# Designing an antibody against Kutzneria ClpS

The target is the ATP-dependent Clp protease adaptor protein ClpS from Kutzneria.

Target sequence: MKQWQVVVHDDAVNFYAVVVDVLNRVGGLSYDNAIEAAKRIQETGMVAISSTSQHAAELTAVRLRGYGLDATIAWSKS

Starting antibody Fv, numbered sequentially along each chain: VH: EVQLVESGGGLVQPGGSLRLSCAASGFTVRNAMIHWVRQAPGKGLEWVASIHPDLDIISYADSVKGRFTISADTSKNTAYLQMNSLRAEDTAVYYCARERSRAFDYWGQGTLVTVSS VL: DIQMTQSPSSLSASVGDRVTITCRASQSIDKALAWYQQKPGKAPKLLIYSASILQSGVPSRFSGSRSGTDFTLTISSLQPEDFATYYCQQSAQTTWTFGQGTKVEIK

Backbone model:
């Protein structure tokens, strides 16, 4: 089943701990899930974070970009 | 060592069909973004299509929409480009490439497709 | 679609010269810009991603910069192995586009 997701891409700027912190505080992930997501970015180059609607995904992506992460949105499987 | 190997190129008549393969090693295609990029003889690079198999994210350039289909068989760690209704302007070397950090960090050697009467 | 206008189309230079190639995006793409080098008969090779980040293994004489929608690839001191065609590429939208290329030749 597809849903709107925020896709966070690997970047060369942010330290791992910063990525975890931003995903937790801005991305809406629990701390443990933020750690797992950051690991997946390192391993595969990106990770998808579920969202409730296109509008919500867009807002989250804008906020993540504001904190320096590389974020886009997609209509994708979770 | 990440490696991509294209195959399936050849000579085909206008209106014909051809399927290209992109066999990957050193990473898992299921959770990667794989792209096809083509280059007509003596010309520049043109992006064609992309797929993320696990997330089912698929995109096409306008020039190929409705004629080309990108897909993957994750059990074979291979991506494909099915090309139908081929035209002379589709003549090119076709590369597959892996996306990381929204750029192409690894490319295959390319496979030549020639569409000619 | 975002058009990438690359200039010049070709240039002639000597070993040791400073070489500058530019790309202009038709609309804002933030930092979503990569530079590639391609030699005849070979696949392109990534040099720069995110406008200014040097890919691992690429010599430090290559650098990238951005001013608004204008992007620049600079080779500080041209080497014999740098004679090639260079392409920029935007990845800001779902449809990705390349500049038309710049051929760097021996003077």
């Amino acid at each position: 089943m597809k849903q709107w997701q925020v896709v966070v891409h690997d970047d060369a700027v942010n330290f791992y701990a910063v990525v975890v912190d931003v995903l937790n505080r801005v991305g809406g992930l629990s701390y443990d899930n933020a750690i797992e997501a950051a690991k997946r970015i390192q391993e595969t180059g990106m990770v998808a974070i579920s969202s409730t609607s296109q509008h919500a995904a867009e807002l989250t992506a804008v906020r993540l970009r504001g904190y320096g992460l590389d974020a886009t949105i997609a209509w994708s499987k979770s | 060592e990440v490696q991509l190997v294209e195959s399936g190129g050849g000579l085909v008549q206008p209106g014909g069909s051809l399927r290209l393969s992109c066999a990957a090693s050193g990473f898992t295609v299921r959770n990667a973004m794989i792209h096809w990029v083509r280059q007509a003889p003596g010309k520049g690079l043109e992006w064609v299509a992309s797929i993320h198999p696990d997330l089912d994210i698929i995109s096409y350039a306008d020039s190929v929409k409705g004629r080309f289909t990108i897909s993957a068989d994750t059990s074979k760690n291979t991506a494909y480009l099915q090309m139908n209704s081929l035209r002379a302007e589709d003549t090119a070397v076709y590369y597959c490439a892996r996306e990381r950090s929204r750029a192409f960090d690894y490319w295959g050697q390319g496979t030549l497709v020639t569409v000619s009467s | 679609d975002i058009q990438m206008t690359q200039s010049p189309s070709s240039l002639s230079a000597s070993v040791g010269d400073r070489v500058t190639i530019t790309c202009r995006a038709s609309q804002s793409i933030d930092k979503a810009l990569a530079w590639y080098q391609q030699k005849p008969g070979k696949a392109p090779k990534l040099l720069i991603y995110s406008a200014s980040i040097l890919q691992s293994g690429v010599p430090s004489r290559f650098s990238g910069s951005r001013s608004g929608t204008d992007f620049t690839l600079t080779i500080s001191s041209l080497q014999p192995e740098d004679f090639a065609t260079y392409y920029c590429q935007q990845s800001a939208q779902t449809t990705w586009t390349f500049g038309q290329g710049t051929k760097v030749e021996i003077k």

Every structure and outcome here is a computed prediction, untested by experiment.

## The heavy-chain loops and light-chain framework

Problem 1. Classify the predicted effect of H:L55→F and L:Y49→S on binding as increased, decreased or unchanged. (H: and L: mark the antibody's heavy and light chains; unprefixed residues are the target's.)

Solution. Decreased. In CDR-H2, phenylalanine extends beyond A48 to R40, M46 and V47 but loses the backbone hydrogen bond with K77, while H:D56 lets go of K2. The framework serine gives up A12. These losses may outweigh H:S101's added bonds to D10.

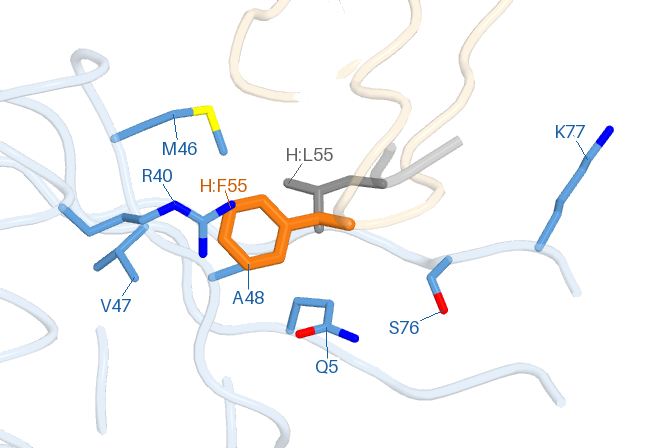
H:L55→F near R40, M46, A48 and K77, with the old side chain gray, the new one orange and target residues blue. In every panel, a dashed line is a polar contact in that particular model; a bond that most other predictions lack is treated as absent in the text.

Problem 2. What are H:R100→T, H:R102→Y, L:Y49→S and L:I53→P likely to do to binding?

Solution. Likely diminish it greatly, and no reliable pose emerges. In the parent sequence, CDR-H3's H:R100 hydrogen-bonds to the T44 backbone, H:R102 forms a salt bridge with D70, and both light-chain residues touch A12. Losing the arginines' reach and charge is a plausible cause.

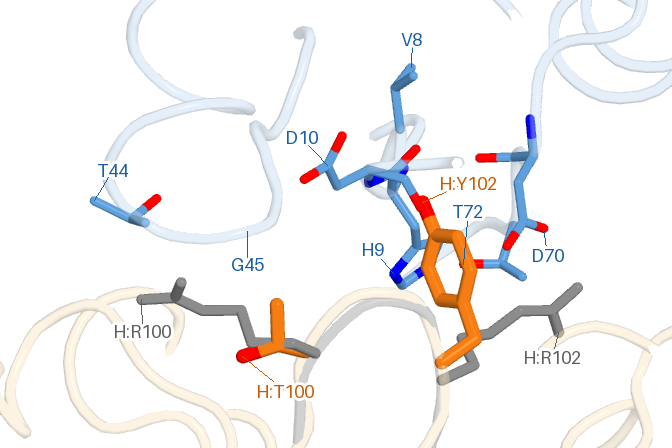
H:R102→Y and H:R100→T overlaid on the parent's pose, near H9, T44, G45 and D70.

Problem 3. Where is the variant with H:L55→M, H:S101→L and L:Y49→W predicted to land relative to the parent sequence?

Solution. Far below it. Methionine keeps the K77 bond and tryptophan still meets A12. Leucine, however, trades serine's hydrogen bond to the D10 backbone for packing against D10 and D11, and H:R100 leaves G45. A greasy side chain probably suits this acidic loop poorly.

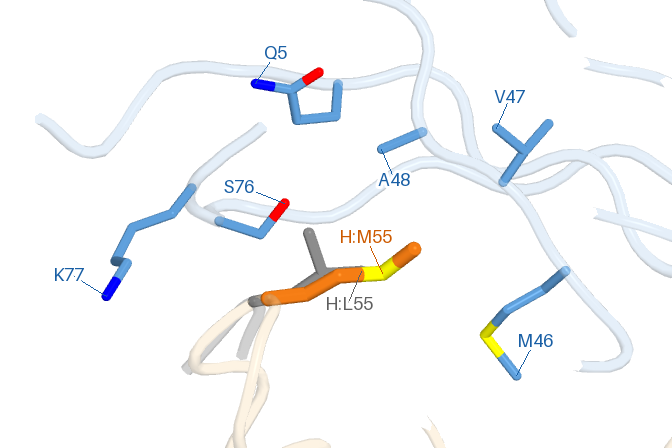
H:L55→M beside M46, V47, A48 and K77.

Problem 4. Would H:N31→V and H:F104→L leave the antibody binding any differently in the model?

Solution. Yes, more strongly, and this variant becomes the parent sequence. In CDR-H1, valine rests on T44 as asparagine did, perhaps matching its methyl group better. H:104 has no lasting target contact before or after, but nearby H:S101 gains hydrogen bonds to D10. Either change could be responsible.

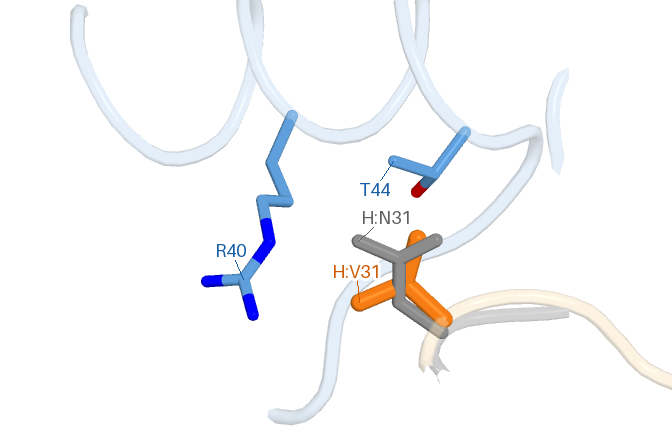
H:N31→V near R40 and T44.

Problem 5. Do H:H52→L, H:R100→L, H:R102→V and L:Y49→S reduce predicted affinity?

Solution. Yes, sharply, leaving no dependable pose. The parent's H:H52 lies against M46 and its L:Y49 against A12. Leucine and valine cannot reproduce the arginines' bonds to D70 and the E43 and T44 backbone, which may explain the drop.

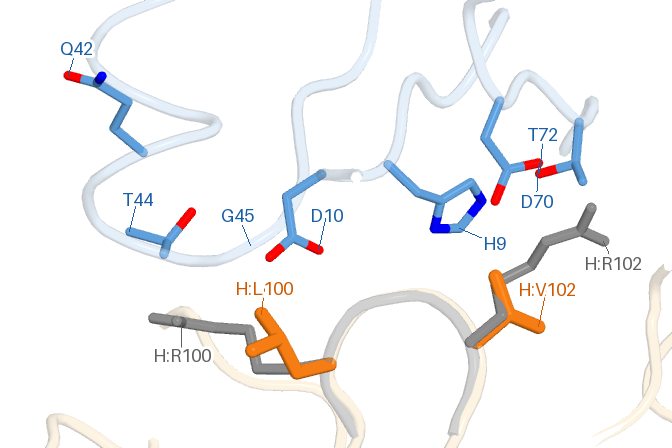
H:R100→L and H:R102→V overlaid on the parent's pose, near H9, T44, G45 and D70.

## CDR-H2 and the target's strands

Problem 6. What do H:V31→N, H:H52→Y and H:L55→W do to the modelled strength of the complex?

Solution. They weaken it greatly. Asparagine and tyrosine add hydrogen bonds to R40, and tryptophan spreads over R40, M46, V47 and A48 while keeping the K77 bond. Only H:D56's backbone bond to K2 disappears, so the contacts hardly explain the fall.

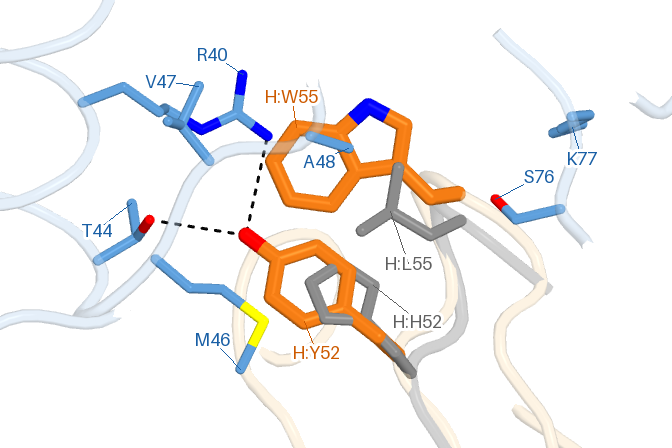
H:L55→W and H:H52→Y near R40, T44, M46 and A48.

Problem 7. Classify the predicted effect of H:L55→Y and L:T94→D on binding.

Solution. Essentially unchanged, so the parent sequence stays. Tyrosine covers M46, V47 and A48, keeps the K77 bond and hydrogen-bonds to the A48 backbone, which phenylalanine's side chain cannot do. L:94, in CDR-L3, stays off the target. The extra contacts bring no net gain in this pairing.

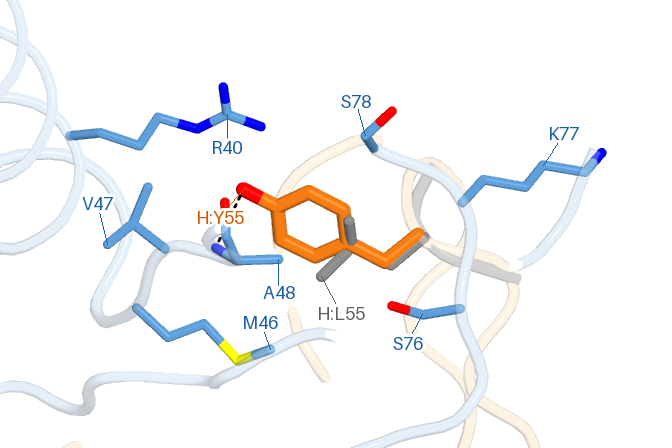
H:L55→Y alongside M46, V47, A48 and K77.

Problem 8. What are H:D54→G, H:D56→L and H:I57→V likely to do to binding?

Solution. Likely diminish it severely, with no trustworthy pose. In the parent, H:D54 only grazes K77, but H:D56 sits against K2 and K77, pairing with K2's charge, and H:I57 covers A74 and S76. Removing both acids beside these lysines is probably costly.

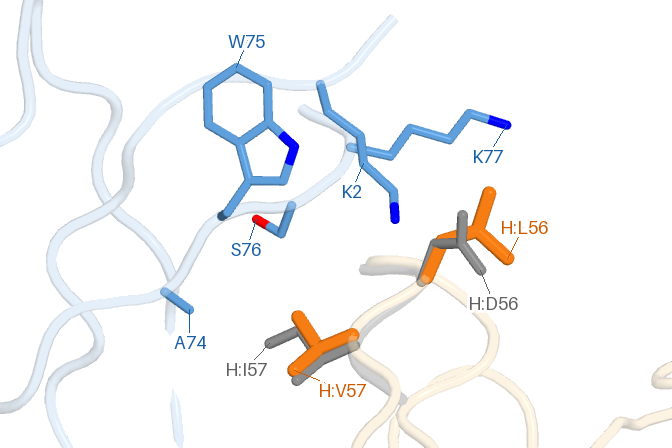
H:D56→L and H:I57→V near K2, A74, S76 and K77.

Problem 9. Where is the variant with H:D54→W, H:L55→V, H:S101→Y and L:Y49→G predicted to land relative to the parent sequence?

Solution. Far below it, in a shifted pose. Tryptophan settles on R40 and T44, valine loses the K77 bond, and H:D56 leaves K2. Tyrosine replaces the D10 hydrogen bonds with packing, and glycine drops A12. The bulky newcomers may push the antibody off its anchors.

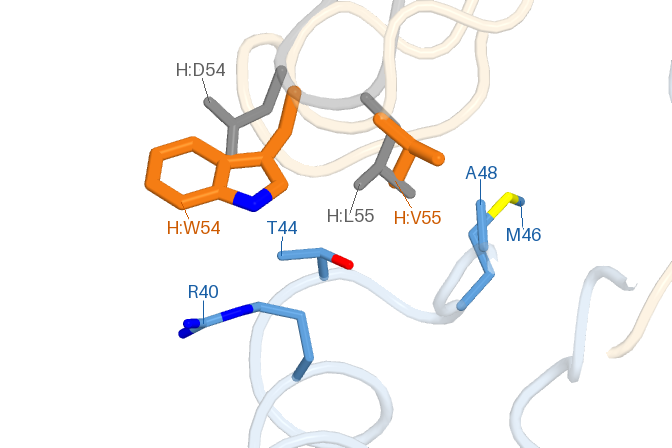
H:L55→V and H:D54→W near R40, T44, M46 and A48, with the parent overlaid on the new pose.

## Around the rim of the interface

Problem 10. Would H:L55→T, H:D56→E, H:S101→G and L:I53→K leave the antibody binding any differently in the model?

Solution. Yes, far more weakly, and its placement is uncertain. The parent uses these positions to meet A48 and K77, K2, D10 and, faintly, A12. Glutamate preserves charge but adds length, while glycine removes a hydroxyl and may loosen CDR-H3. No single cause can be isolated.

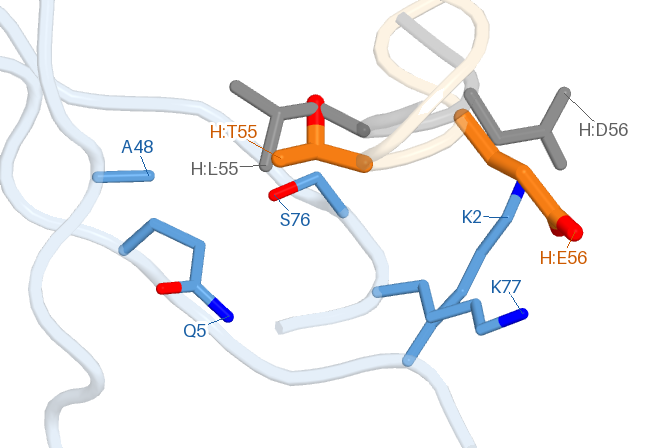
H:D56→E and H:L55→T near K2, A48 and K77.

Problem 11. Do H:V31→P and H:R100→P reduce predicted affinity?

Solution. Yes, drastically, and the model finds no convincing pose. Both parent residues rest on T44, at the end of a target helix. Proline cannot donate arginine's hydrogen bonds to the backbone there, and may distort either loop.

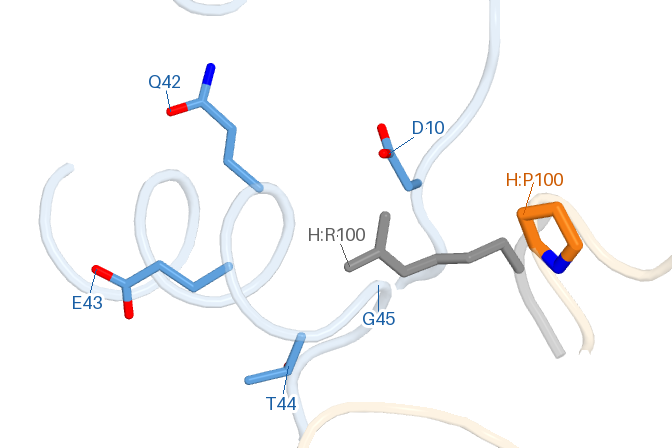
H:R100→P near E43, T44 and G45.

Problem 12. What do H:L55→Y, L:D30→E, L:Y49→L and L:A92→G do to the modelled strength of the complex?

Solution. They strengthen it, and all are carried forward. Tyrosine again bonds to the A48 backbone and keeps K77. In CDR-L1, glutamate reaches a salt bridge with R65 that the shorter aspartate lacked. L:49 gives up A12, and L:92 stays clear of the target. Since tyrosine brought no net gain in round 7, the light-chain changes probably contribute.

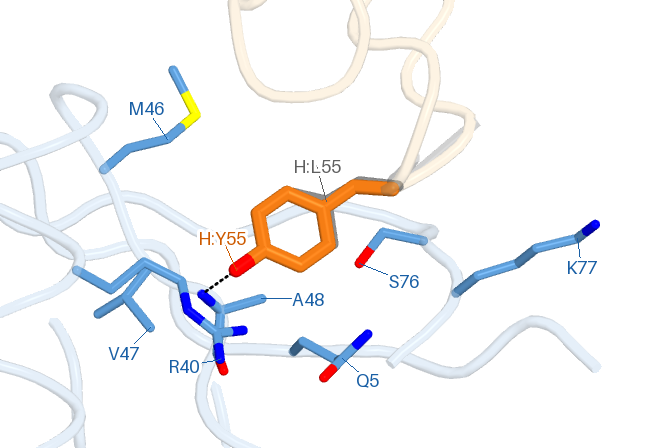
H:L55→Y near V47, A48 and K77.

## The M46 patch and the D10 loop

Problem 13. Classify the predicted effect of H:H52→N, H:D54→G, H:Y55→F and H:S101→T on binding.

Solution. Greatly decreased. Phenylalanine loses the hydrogen bonds with A48 and K77. Asparagine only brushes M46, which H:M33 also releases, and glycine gives up a faint touch on K77. Threonine still bonds to D10, so the weakened CDR-H2 grip is the likelier cause.

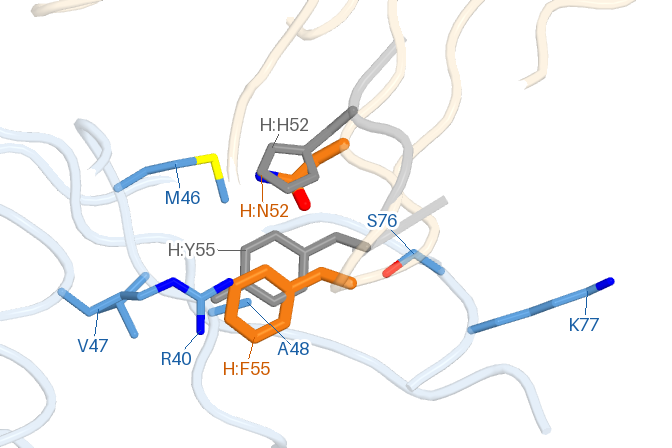
H:Y55→F and H:H52→N near R40, M46, A48 and K77.

Problem 14. What are H:E99→Q, H:S101→T and L:A32→S likely to do to binding?

Solution. Likely enhance it, making this the parent sequence. Threonine keeps its backbone's bond to D10 and exchanges serine's side-chain bonds for packing on D10 and D11, while H:Y55 gains M46. Glutamine skims H9 and M46 as glutamate did, but removing a negative charge may suit this acidic neighbourhood. L:32 makes no lasting contact, and the credit cannot be divided.

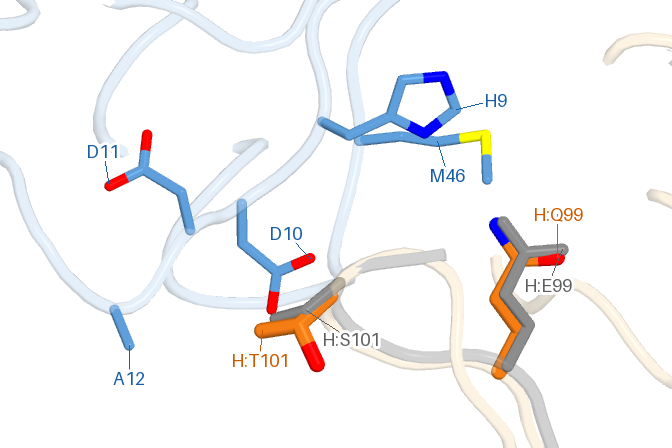
H:S101→T and H:E99→Q near H9, D10, D11 and M46.

Problem 15. Where is the variant with H:I57→L, H:R100→S, H:T101→S and H:R102→D predicted to land relative to the parent sequence?

Solution. Far below it, without a credible pose. The parent's contacts with A74, S76, T44, D10 and D70 are all at stake. Serine at H:101 served earlier parents, so the arginines are stronger suspects, especially as aspartate would be expected to repel D70.

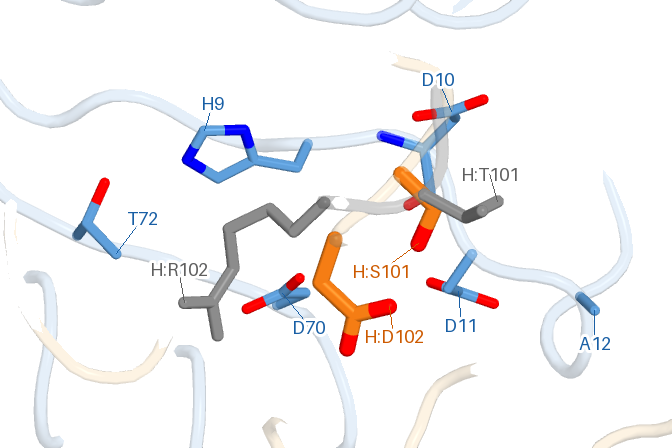
H:T101→S and H:R102→D overlaid on the parent's pose, near H9, D10, D70 and T72.

## What the target wants

The best design comes from round 14 and combines the changes of rounds 4, 12 and 14. It is predicted to bind far better than the start, with a confidently modelled interface.

Final sequence: VH: EVQLVESGGGLVQPGGSLRLSCAASGFTVRVAMIHWVRQAPGKGLEWVASIHPDYDIISYADSVKGRFTISADTSKNTAYLQMNSLRAEDTAVYYCARQRTRALDYWGQGTLVTVSS VL: DIQMTQSPSSLSASVGDRVTITCRASQSIEKSLAWYQQKPGKAPKLLILSASILQSGVPSRFSGSRSGTDFTLTISSLQPEDFATYYCQQSGQTTWTFGQGTKVEIK

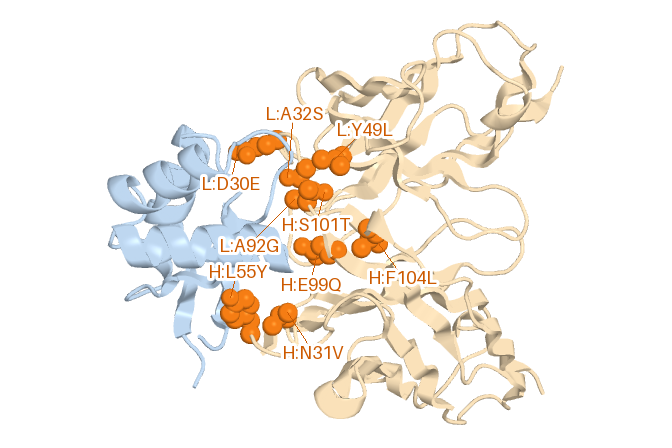
The whole final complex, with the target pale blue, the antibody pale orange and side chains that differ from the start as orange spheres.

The predictions favor an interface carried by the heavy chain. CDR-H3 needs long, positive side chains: H:R100 for the E43 and T44 backbone, and H:R102 for H9, D70 and T72. Between them, a small polar residue such as H:T101 fits the D10 loop.

In CDR-H2, they favor acidic H:D56 against K2, hydrophobic H:I57 on A74 and S76, and H:Y55 along M46 to A48, hydrogen-bonded to the backbones of A48 and K77. H:M33 and H:H52 cover M46, and compact H:V31 meets T44. The light chain contributes little directly: L:I53 touches A12, and the R65 salt bridge is not a steady contact in the final model.

The predictions argue against replacing either arginine, H:H52 or H:D56, and against bulk at H:101 or phenylalanine at H:55, though each was tried only alongside other changes. Extra contact alone is no guide, since every variant that gained a contact with R40 is predicted to bind more weakly than its parent.